Mutations in an antibody Fv against Sm protein F

The binder covered a run of beta strands and adjoining loops on eukaryotic Sm protein F, a surface that mixes aromatic and aliphatic side chains with charged ones. All structures and outcomes here were computed predictions, and no binding was measured.

Target sequence: MSIPVNPKPFLNNLTGKTVVVKLKWGMEYKGFLVSVDSYMNLQLANTEEYIDGQFTGSLGEILIRCNNVLYLRGVPEDEEIEDAERD

Starting design: VH: QVQLVQSGAEVKKPGASVKVSCKGSGYSITKQAIHWVRQAPGQRLEWIGEIRPFLDLIRYNQKFKGRVTLTVDISASTAYMELSSLRSEDTAVYYCARYLGKKVYFDIWGQGTLVTVSS VL: DVVMTQSPLSLPVTPGEPASISCRSSQSLLHINGKNLLNWYLQKPGQSPQLLIYGASNRDSGVPDRFSGSGSGTDFTLKISRVEAEDVGVYYCMQALESPLTFGQGTKVEIK

Here is the predicted structure of the unmutated complex.
């Protein structure tokens, strides 16, 4: 199939959940998905930035332009919490 | 040599705007955040906000919300901070600084730009 | 906002003597990854700030070993084992855990 899958129902299902947004440029943002606009731009709250797996700052509310997004995923409830003392 | 070079001192009247430039020399400002910090005479350093060039990601200290605009011209390797509706309390030295995110600190600071607001 | 409080605000010193500066934050700066996101900067007269210590205790490259940082959570200390004339200026702690990034009031170190 050469036509892209419509991502809007997937994004609507993630609204109101904690997500991880990976950018094409390597940064990851973990936060609460507040809203998705008609251009698929993502508004996150309580957002943390990670570069190469390392925390680099708490950013609060941010808008991520869709053209920067490589992928996004939900944070499943059964994911193991990484122990910070084992870093 | 990697440097951040800022525009020269400015004298402004209350109600005006000022736009301070910050040019990256010896590196491209494409991936690291550029932060802006000011220091009024005899006062502590005060964080204004940050911009990440490729992401259109901009954060402002709530104190300056609505008066400050951060932009970047990537082709010129230059960041800009514009502060509007100036008042005498905005008299300060304004710094740009490169944030090294993996190390979580400012590694390079511009030389500072004195902005004086007087009638 | 995380409030950063330094003590003392003014520190006159005799060359060759030790100096100690305290920094306290209104909330813990210890990230879940085990790192304290607390930095120390020195602003010499007429200059931009320069990094001395990051992560509470790590000296930046080129910083003399007479400077040391310690502490965790909410209480941090910068020590200068033997103060030299070039150490004069204003020392700032800064928290890098949360936006907005916030600085202490500064501690002015001067030769008496």
């Amino acid at each position: 199939m050469s036509i892209p899958v419509n991502p809007k129902p997937f994004l609507n299902n993630l609204t109101g959940k904690t997500v991880v947004v990976k950018l094409k440029w390597g940064m990851e943002y973990k936060g609460f998905l507040v809203s998705v606009d008609s251009y698929m731009n993502l508004q996150l709250a309580n957002t943390e930035e990670y570069i190469d797996g390392q925390f680099t700052g708490s950013l609060g509310e941010i808008l991520i332009r869709c053209n920067n997004v490589l992928y996004l995923r939900g944070v499943p409830e059964d994911e193991e919490i990484e122990d910070a003392e084992r870093d | 040599q990697v440097q951040l070079v800022q525009s020269g001192a400015e004298v402004k009247k209350p109600g005006a705007s000022v736009k301070v430039s910050c040019k990256g020399s010896g590196y491209s400002i494409t991936k690291q955040a550029i932060h802006w910090v000011r220091q009024a005479p005899g006062q502590r350093l005060e964080w204004i906000g940050e911009i990440r060039p490729f992401l259109d990601l901009i954060r402002y200290n709530q104190k300056f919300k609505g008066r400050v605009t951060l932009t970047v011209d990537i082709s010129a390797s230059t960041a800009y901070m514009e502060l509007s509706s100036l008042r005498s309390e905005d008299t300060a030295v304004y710094y740009c600084a490169r944030y090294l995110g993996k190390k979580v600190y400012f590694d390079i600071w511009g030389q500072g730009t004195l902005v004086t607001v007087s009638s | 906002d995380v409030v950063m409080t330094q003590s003392p605000l003014s520190l006159p010193v005799t060359p060759g003597e030790p100096a100690s500066i305290s920094c306290r934050s209104s909330q813990s700066l210890l990230h879940i990854n085990g790192k304290n996101l607390l930095n120390w900067y020195l602003q010499k007269p007429g200059q931009s700030p320069q990094l001395l210590i990051y992560g509470a205790s790590n000296r930046d490259s080129g910083v003399p070993d007479r400077f040391s940082g310690s502490g965790s959570g909410t209480d941090f200390t910068l020590k200068i084992s033997r103060v030299e004339a070039e150490d004069v200026g204003v020392y700032y702690c800064m928290q890098a855990l949360e936006s907005p990034l916030t600085f202490g009031q500064g501690t002015k170190v001067e030769i008496k």

Residues are numbered sequentially along each chain, not by an antibody scheme. Binder residues are marked heavy or light, and unmarked residues belong to the target. At the start, heavy R52 and heavy K102 formed salt bridges with E49 and D52, respectively, while the light chain gathered around F55. Each variant was compared with its parent, the best design up to that point.

1. Light S99->M replaced a CDR-L3 serine that grazed S58. The variant ranked worse and was dropped. No reliable pose was obtained, so the contacts could not explain the loss.

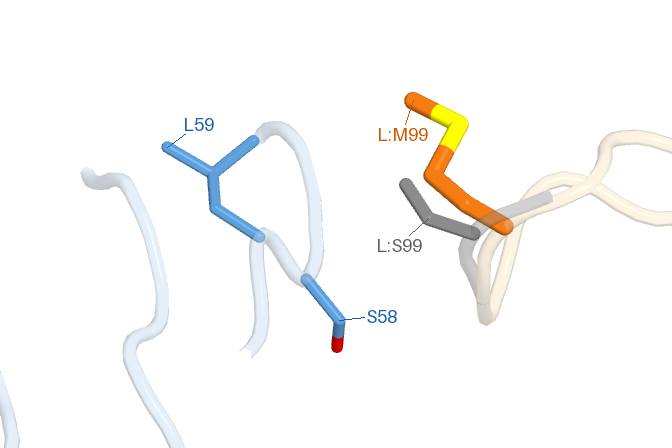
Light S99->M near S58 and L59, with the old side chain in gray, the new one in orange and target residues in blue. Here and below, any dashes link polar atoms that lie close in one sampled model; the text goes by what most predictions agree on, which may be fewer bonds.

2. Heavy Y99->F removed the hydroxyl from a CDR-H3 tyrosine that hydrogen-bonded to the T56 backbone. A weaker binder was expected, and the parent stayed. Phenylalanine cannot make that side-chain bond, but the pose was too uncertain to establish this as the cause.

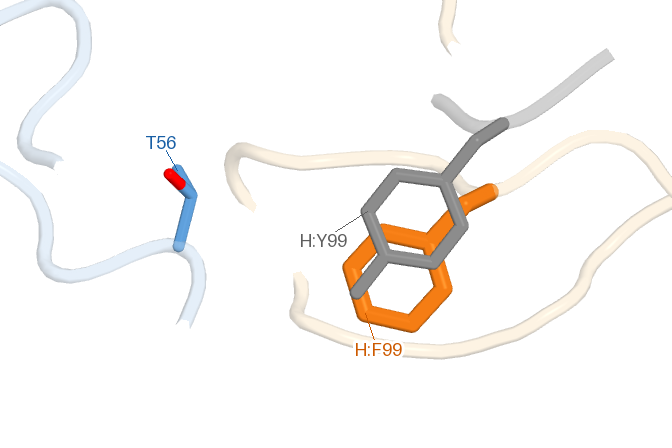
Heavy Y99->F beside T56.

3. Light N33->D put an acid in place of a CDR-L1 amide that brushed F55. It ranked far better and became the parent. The aspartate still only brushed F55, but light L97 and light S99 gained backbone-to-backbone hydrogen bonds with S58, while heavy Y99 lost its bond to T56. The benefit may have been indirect, through better seating of CDR-L3 along the target strand.

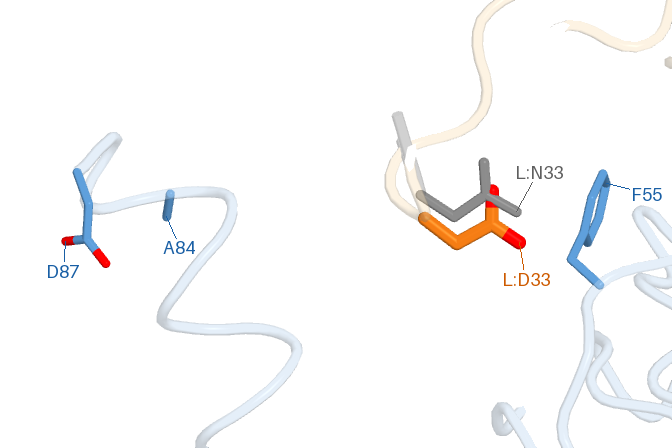
Light N33->D with F55, A84 and D87.

4. Heavy K102->I changed the CDR-H3 lysine that lay against I51 and D52 and formed a salt bridge with the latter. The variant was expected to be a far weaker binder and was discarded. Isoleucine retained the packing on both residues, which pointed to the lost charge pair as the cost.

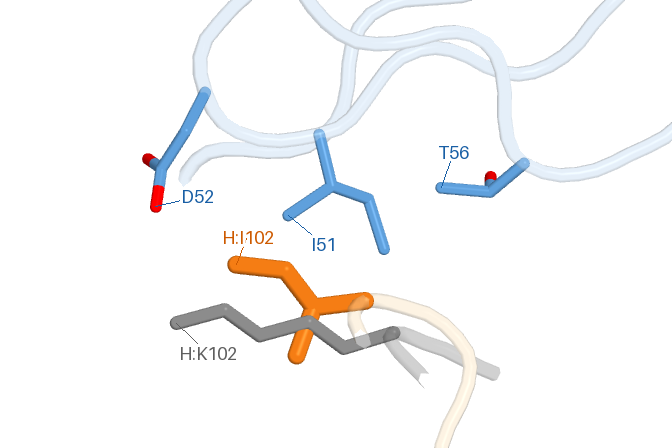
Heavy K102->I with I51, D52 and T56.

5. Light H31->Y enlarged a CDR-L1 ring that rested on F55. It ranked far worse, so histidine stayed. Tyrosine still met F55 and hydrogen-bonded to Y50, contacts that did not account for the drop.

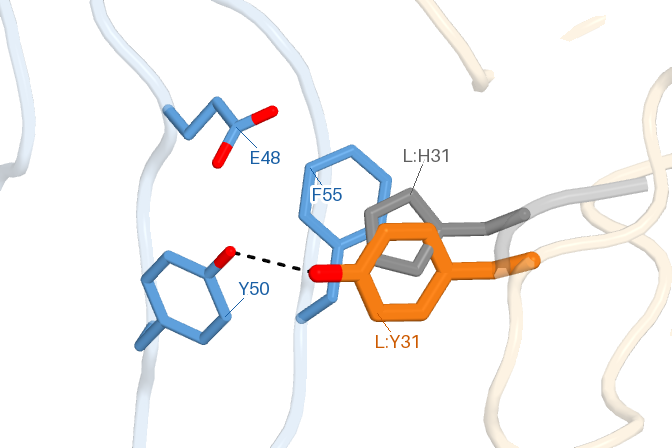
Light H31->Y among E48, Y50 and F55.

6. Heavy L55->I moved the branch point of a CDR-H2 side chain packed against L23, M27 and N68. This was expected to be a stronger binder and was carried forward. Isoleucine kept L23 and N68, lost M27 and gained a backbone hydrogen bond to N68. Branching nearer the main chain may have positioned the loop for that bond.

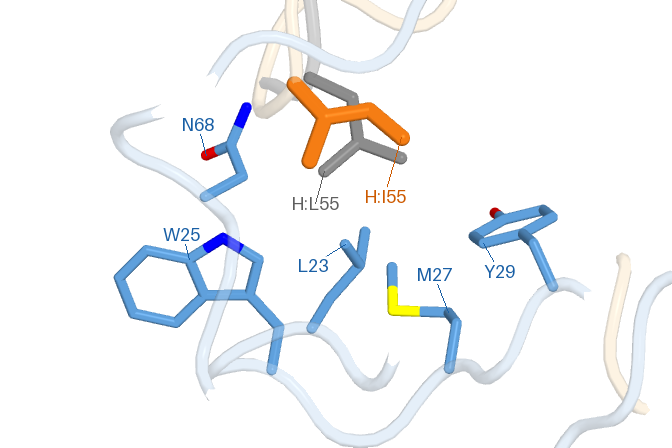
Heavy L55->I with L23, W25, M27, Y29 and N68.

7. Heavy L57->D introduced a charge where a CDR-H2 leucine leaned on I62. The variant ranked far worse and was set aside. Aspartate still touched I62, but the binder shifted. Heavy I55 lost its hold on N68 and heavy R59 left I62, while new contacts formed with L59, Y29 and E48. A carboxylate was probably a poor neighbor for the hydrophobic I62.

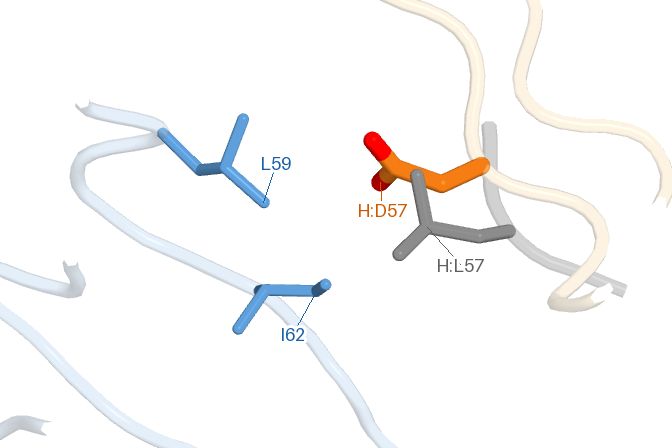
Heavy L57->D beside L59 and I62.

8. Heavy K103->E reversed the charge of a CDR-H3 residue with no consistent target contact. It ranked worse and was not kept. Glutamate made no lasting contact either, so any cause, such as longer-range repulsion from the target's acidic residues, remained a guess.

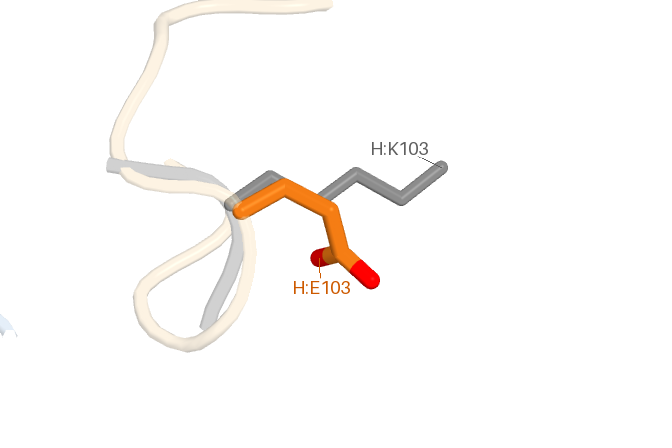
Heavy K103->E, with no target residue near enough to draw.

9. Heavy F54->P replaced a CDR-H2 ring that lay on W25. The expectation was a weaker binder, and the parent stood. Proline only skimmed W25 and N68, although heavy I55 picked up packing on W25. Lost aromatic contact or proline's constraint on the loop could have been responsible.

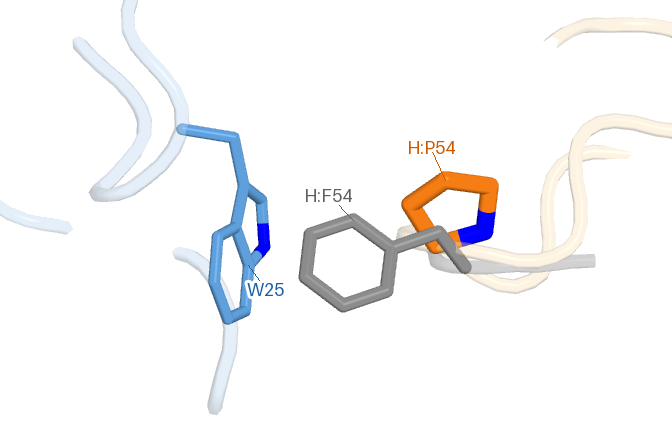
Heavy F54->P next to W25.

10. Heavy F54->S + light I32->E changed the same W25 partner along with a CDR-L1 residue that had no regular contact. The variant ranked about level with the parent, which was retained. Serine grazed W25 and N68, and the glutamate found no steady partner. Heavy I55 gained packing on M27 and heavy D56 on R65, perhaps offsetting the missing ring, though the two mutations could not be judged separately.

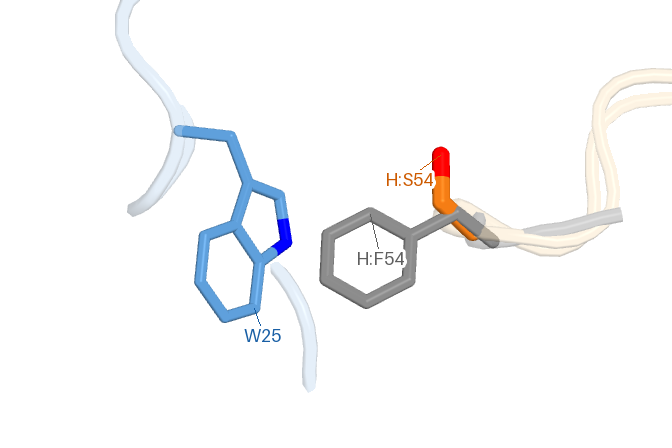
Heavy F54->S next to W25.

11. Heavy I55->T + heavy D56->W altered adjacent CDR-H2 residues. The isoleucine had contacted L23 and N68, and the aspartate had formed a salt bridge with R65. The pair ranked worse and was dropped. Threonine kept the packing and backbone bond with N68 but lost L23, while tryptophan lay against R65 without pairing its charge. Either loss might have mattered.

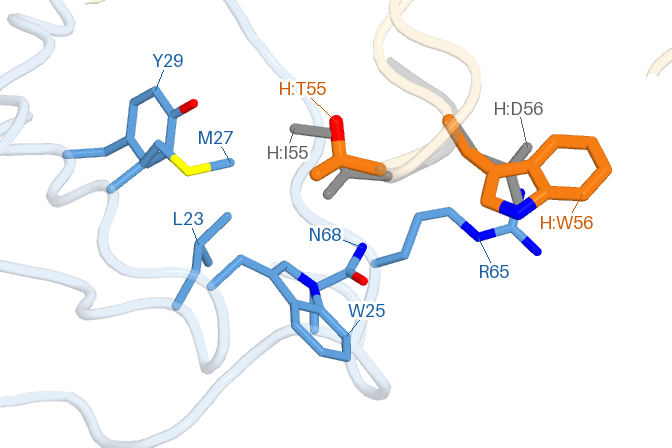
Heavy I55->T + heavy D56->W with L23, W25, M27, Y29, R65 and N68.

12. Heavy D56->E lengthened the acid paired with R65. Predicted binding was essentially unchanged, and aspartate stayed. Glutamate preserved the salt bridge and added packing on R65, while heavy I55 reached M27. The charge pair seemed to accommodate either length.

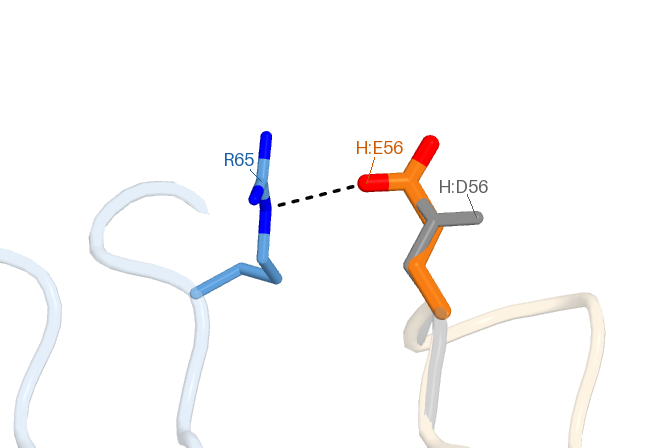
Heavy D56->E beside R65.

13. Heavy D56->N + light D33->E neutralized the partner of R65 and extended an aspartate that lightly touched Q54 and F55. The combination ranked far worse and was discarded. Asparagine lost the salt bridge and scarcely met R65, while glutamate made only glancing contacts with Y50, G53, Q54 and F55. The broken charge pair was a plausible contributor, but neither mutation was tested alone.

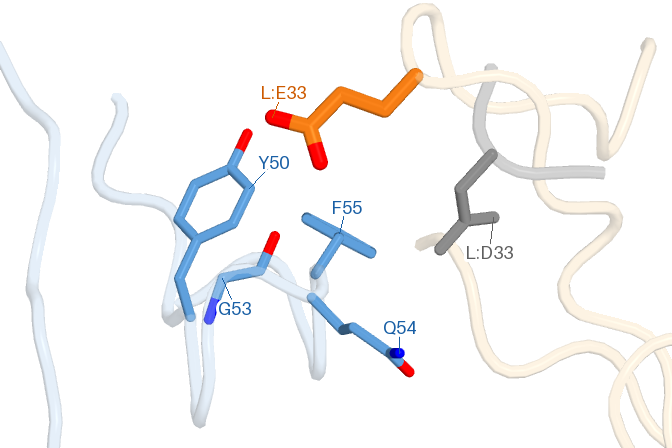
Light D33->E with Y50, G53, Q54 and F55.

14. Heavy F54->L + light L37->W exchanged the ring on W25 for an aliphatic chain and enlarged a CDR-L1 leucine that sat against F55. The variant was expected to bind more weakly and was not kept. Both new residues packed against the same partners as before, leaving the decline unexplained.

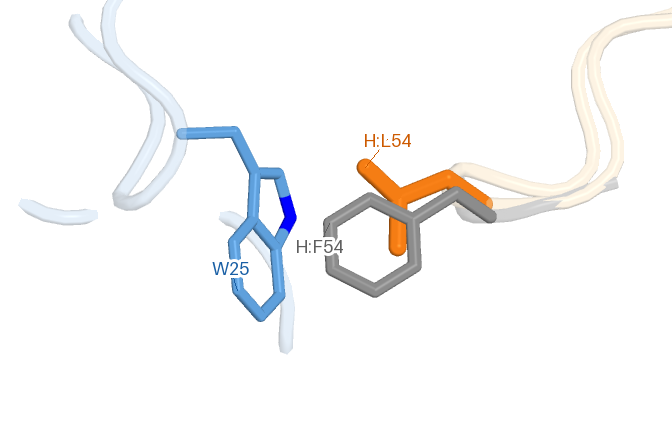
Heavy F54->L next to W25.

15. Light D33->T placed a neutral, branched residue where aspartate skirted Q54 and F55. A far weaker binder was predicted, and the parent remained. Threonine packed against F55, so closer contact was not enough. Its branching may have disturbed the local backbone, though the contacts did not show a cause.

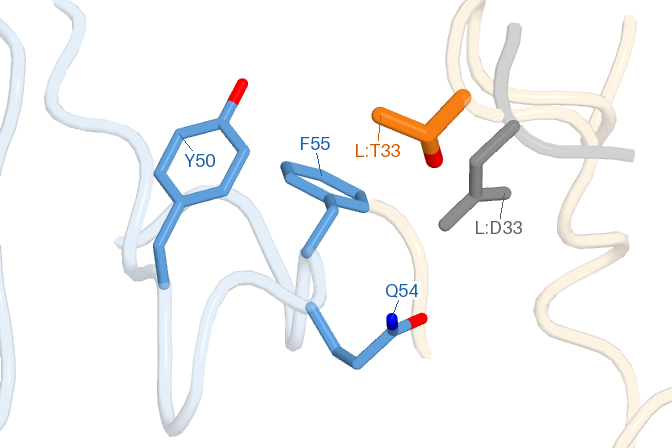
Light D33->T with Y50, Q54 and F55.

16. Light L97->F + light E98->D changed neighbors in CDR-L3. The leucine had packed against F55 and paired its backbone with that of S58, which the glutamate only brushed. The variant ranked better and became the parent. The new residues kept those contacts, and packing appeared between heavy I55 and M27, light L37 and T56, and light S99 and L59. An aromatic partner for F55 may have improved the fit, but the gain could be assigned only to the pair.

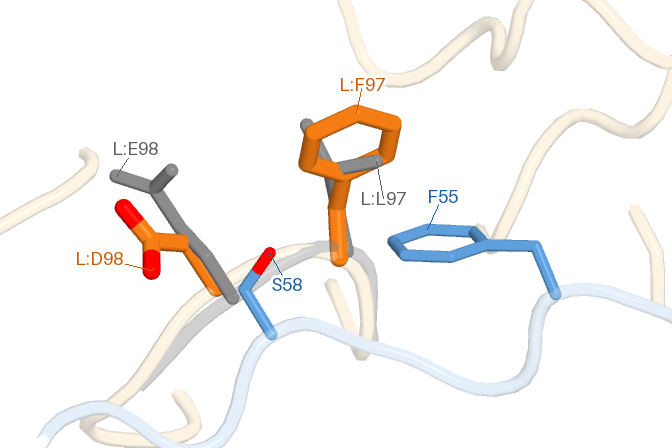
Light L97->F + light E98->D beside F55 and S58.

17. Light L37->Y replaced the leucine that now contacted both F55 and T56. The ranking hardly moved, and leucine was retained. Tyrosine packed against F55 and hydrogen-bonded to its backbone but gave up T56, possibly an even trade.

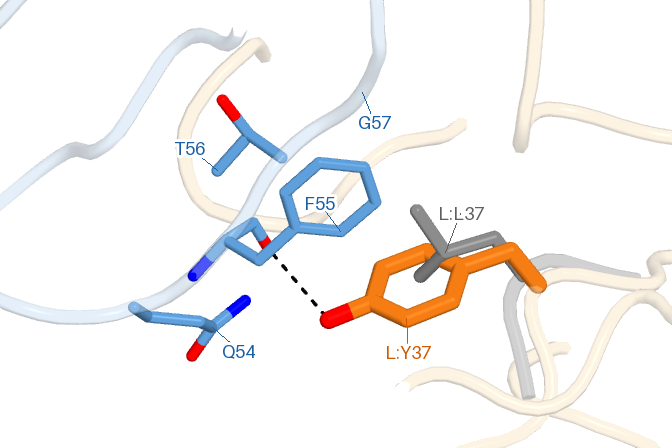
Light L37->Y with Q54, F55, T56 and G57.

18. Light D33->F + light D98->G removed two acids, the first by now hydrogen-bonded to the F55 backbone and the second just touching S58. The variant was expected to bind about as well as the parent, which stayed. Phenylalanine made a backbone-to-backbone bond with F55 and packed against I81, while light S99 lost its backbone bond with S58. Gains and losses may have cancelled, and in this combination light position 33 did not need a charge.

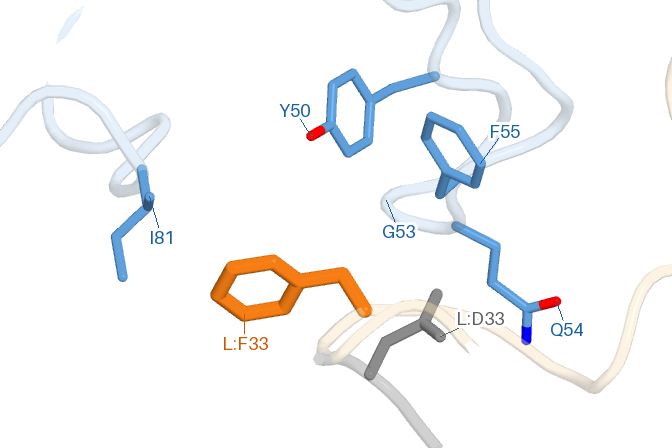
Light D33->F with Y50, G53, Q54, F55 and I81.

The best design was variant 16, carrying heavy L55->I + light N33->D + light L97->F + light E98->D. It ranked far better than the start, and its interface was predicted with confidence.

Final design: VH: QVQLVQSGAEVKKPGASVKVSCKGSGYSITKQAIHWVRQAPGQRLEWIGEIRPFIDLIRYNQKFKGRVTLTVDISASTAYMELSSLRSEDTAVYYCARYLGKKVYFDIWGQGTLVTVSS VL: DVVMTQSPLSLPVTPGEPASISCRSSQSLLHIDGKNLLNWYLQKPGQSPQLLIYGASNRDSGVPDRFSGSGSGTDFTLKISRVEAEDVGVYYCMQAFDSPLTFGQGTKVEIK

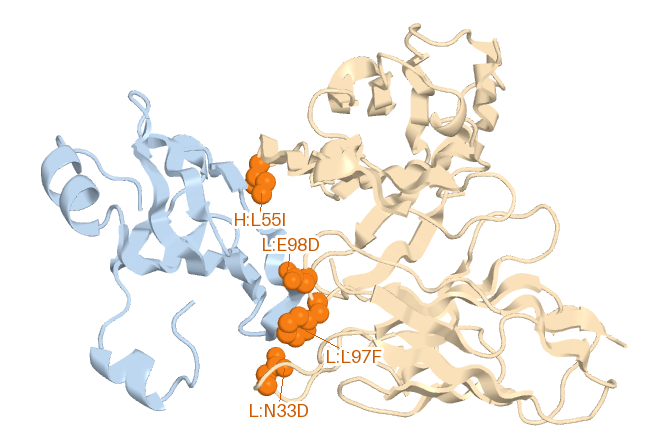
The final complex, with the target in pale blue, the binder in pale orange and side chains that differ from the start as orange spheres.

The predictions favored a light chain that surrounded F55 and paired with the S58 backbone. Light H31, light L37 and light F97 supplied the packing, while light F97 and light S99 made the bonds to S58. At light position 33, aspartate ranked far above asparagine or threonine, although phenylalanine was tolerated in a double mutant.

On the heavy chain, the predictions favored matched charges around a hydrophobic patch. Heavy K102 paired with D52, an acid of either length at heavy position 56 with R65, and heavy R52, never varied, with E49. Aliphatic heavy I55 covered L23 and M27 while bonding to N68, and heavy L57 covered I62.

The single changes to avoid were losing the charge at heavy K102, setting an acid against I62, and placing tyrosine at light position 31 or threonine at light position 33. Methionine at light position 99 and, in the heavy chain, proline at 54, phenylalanine at 99 and glutamate at 103 were also disfavored, though less severely.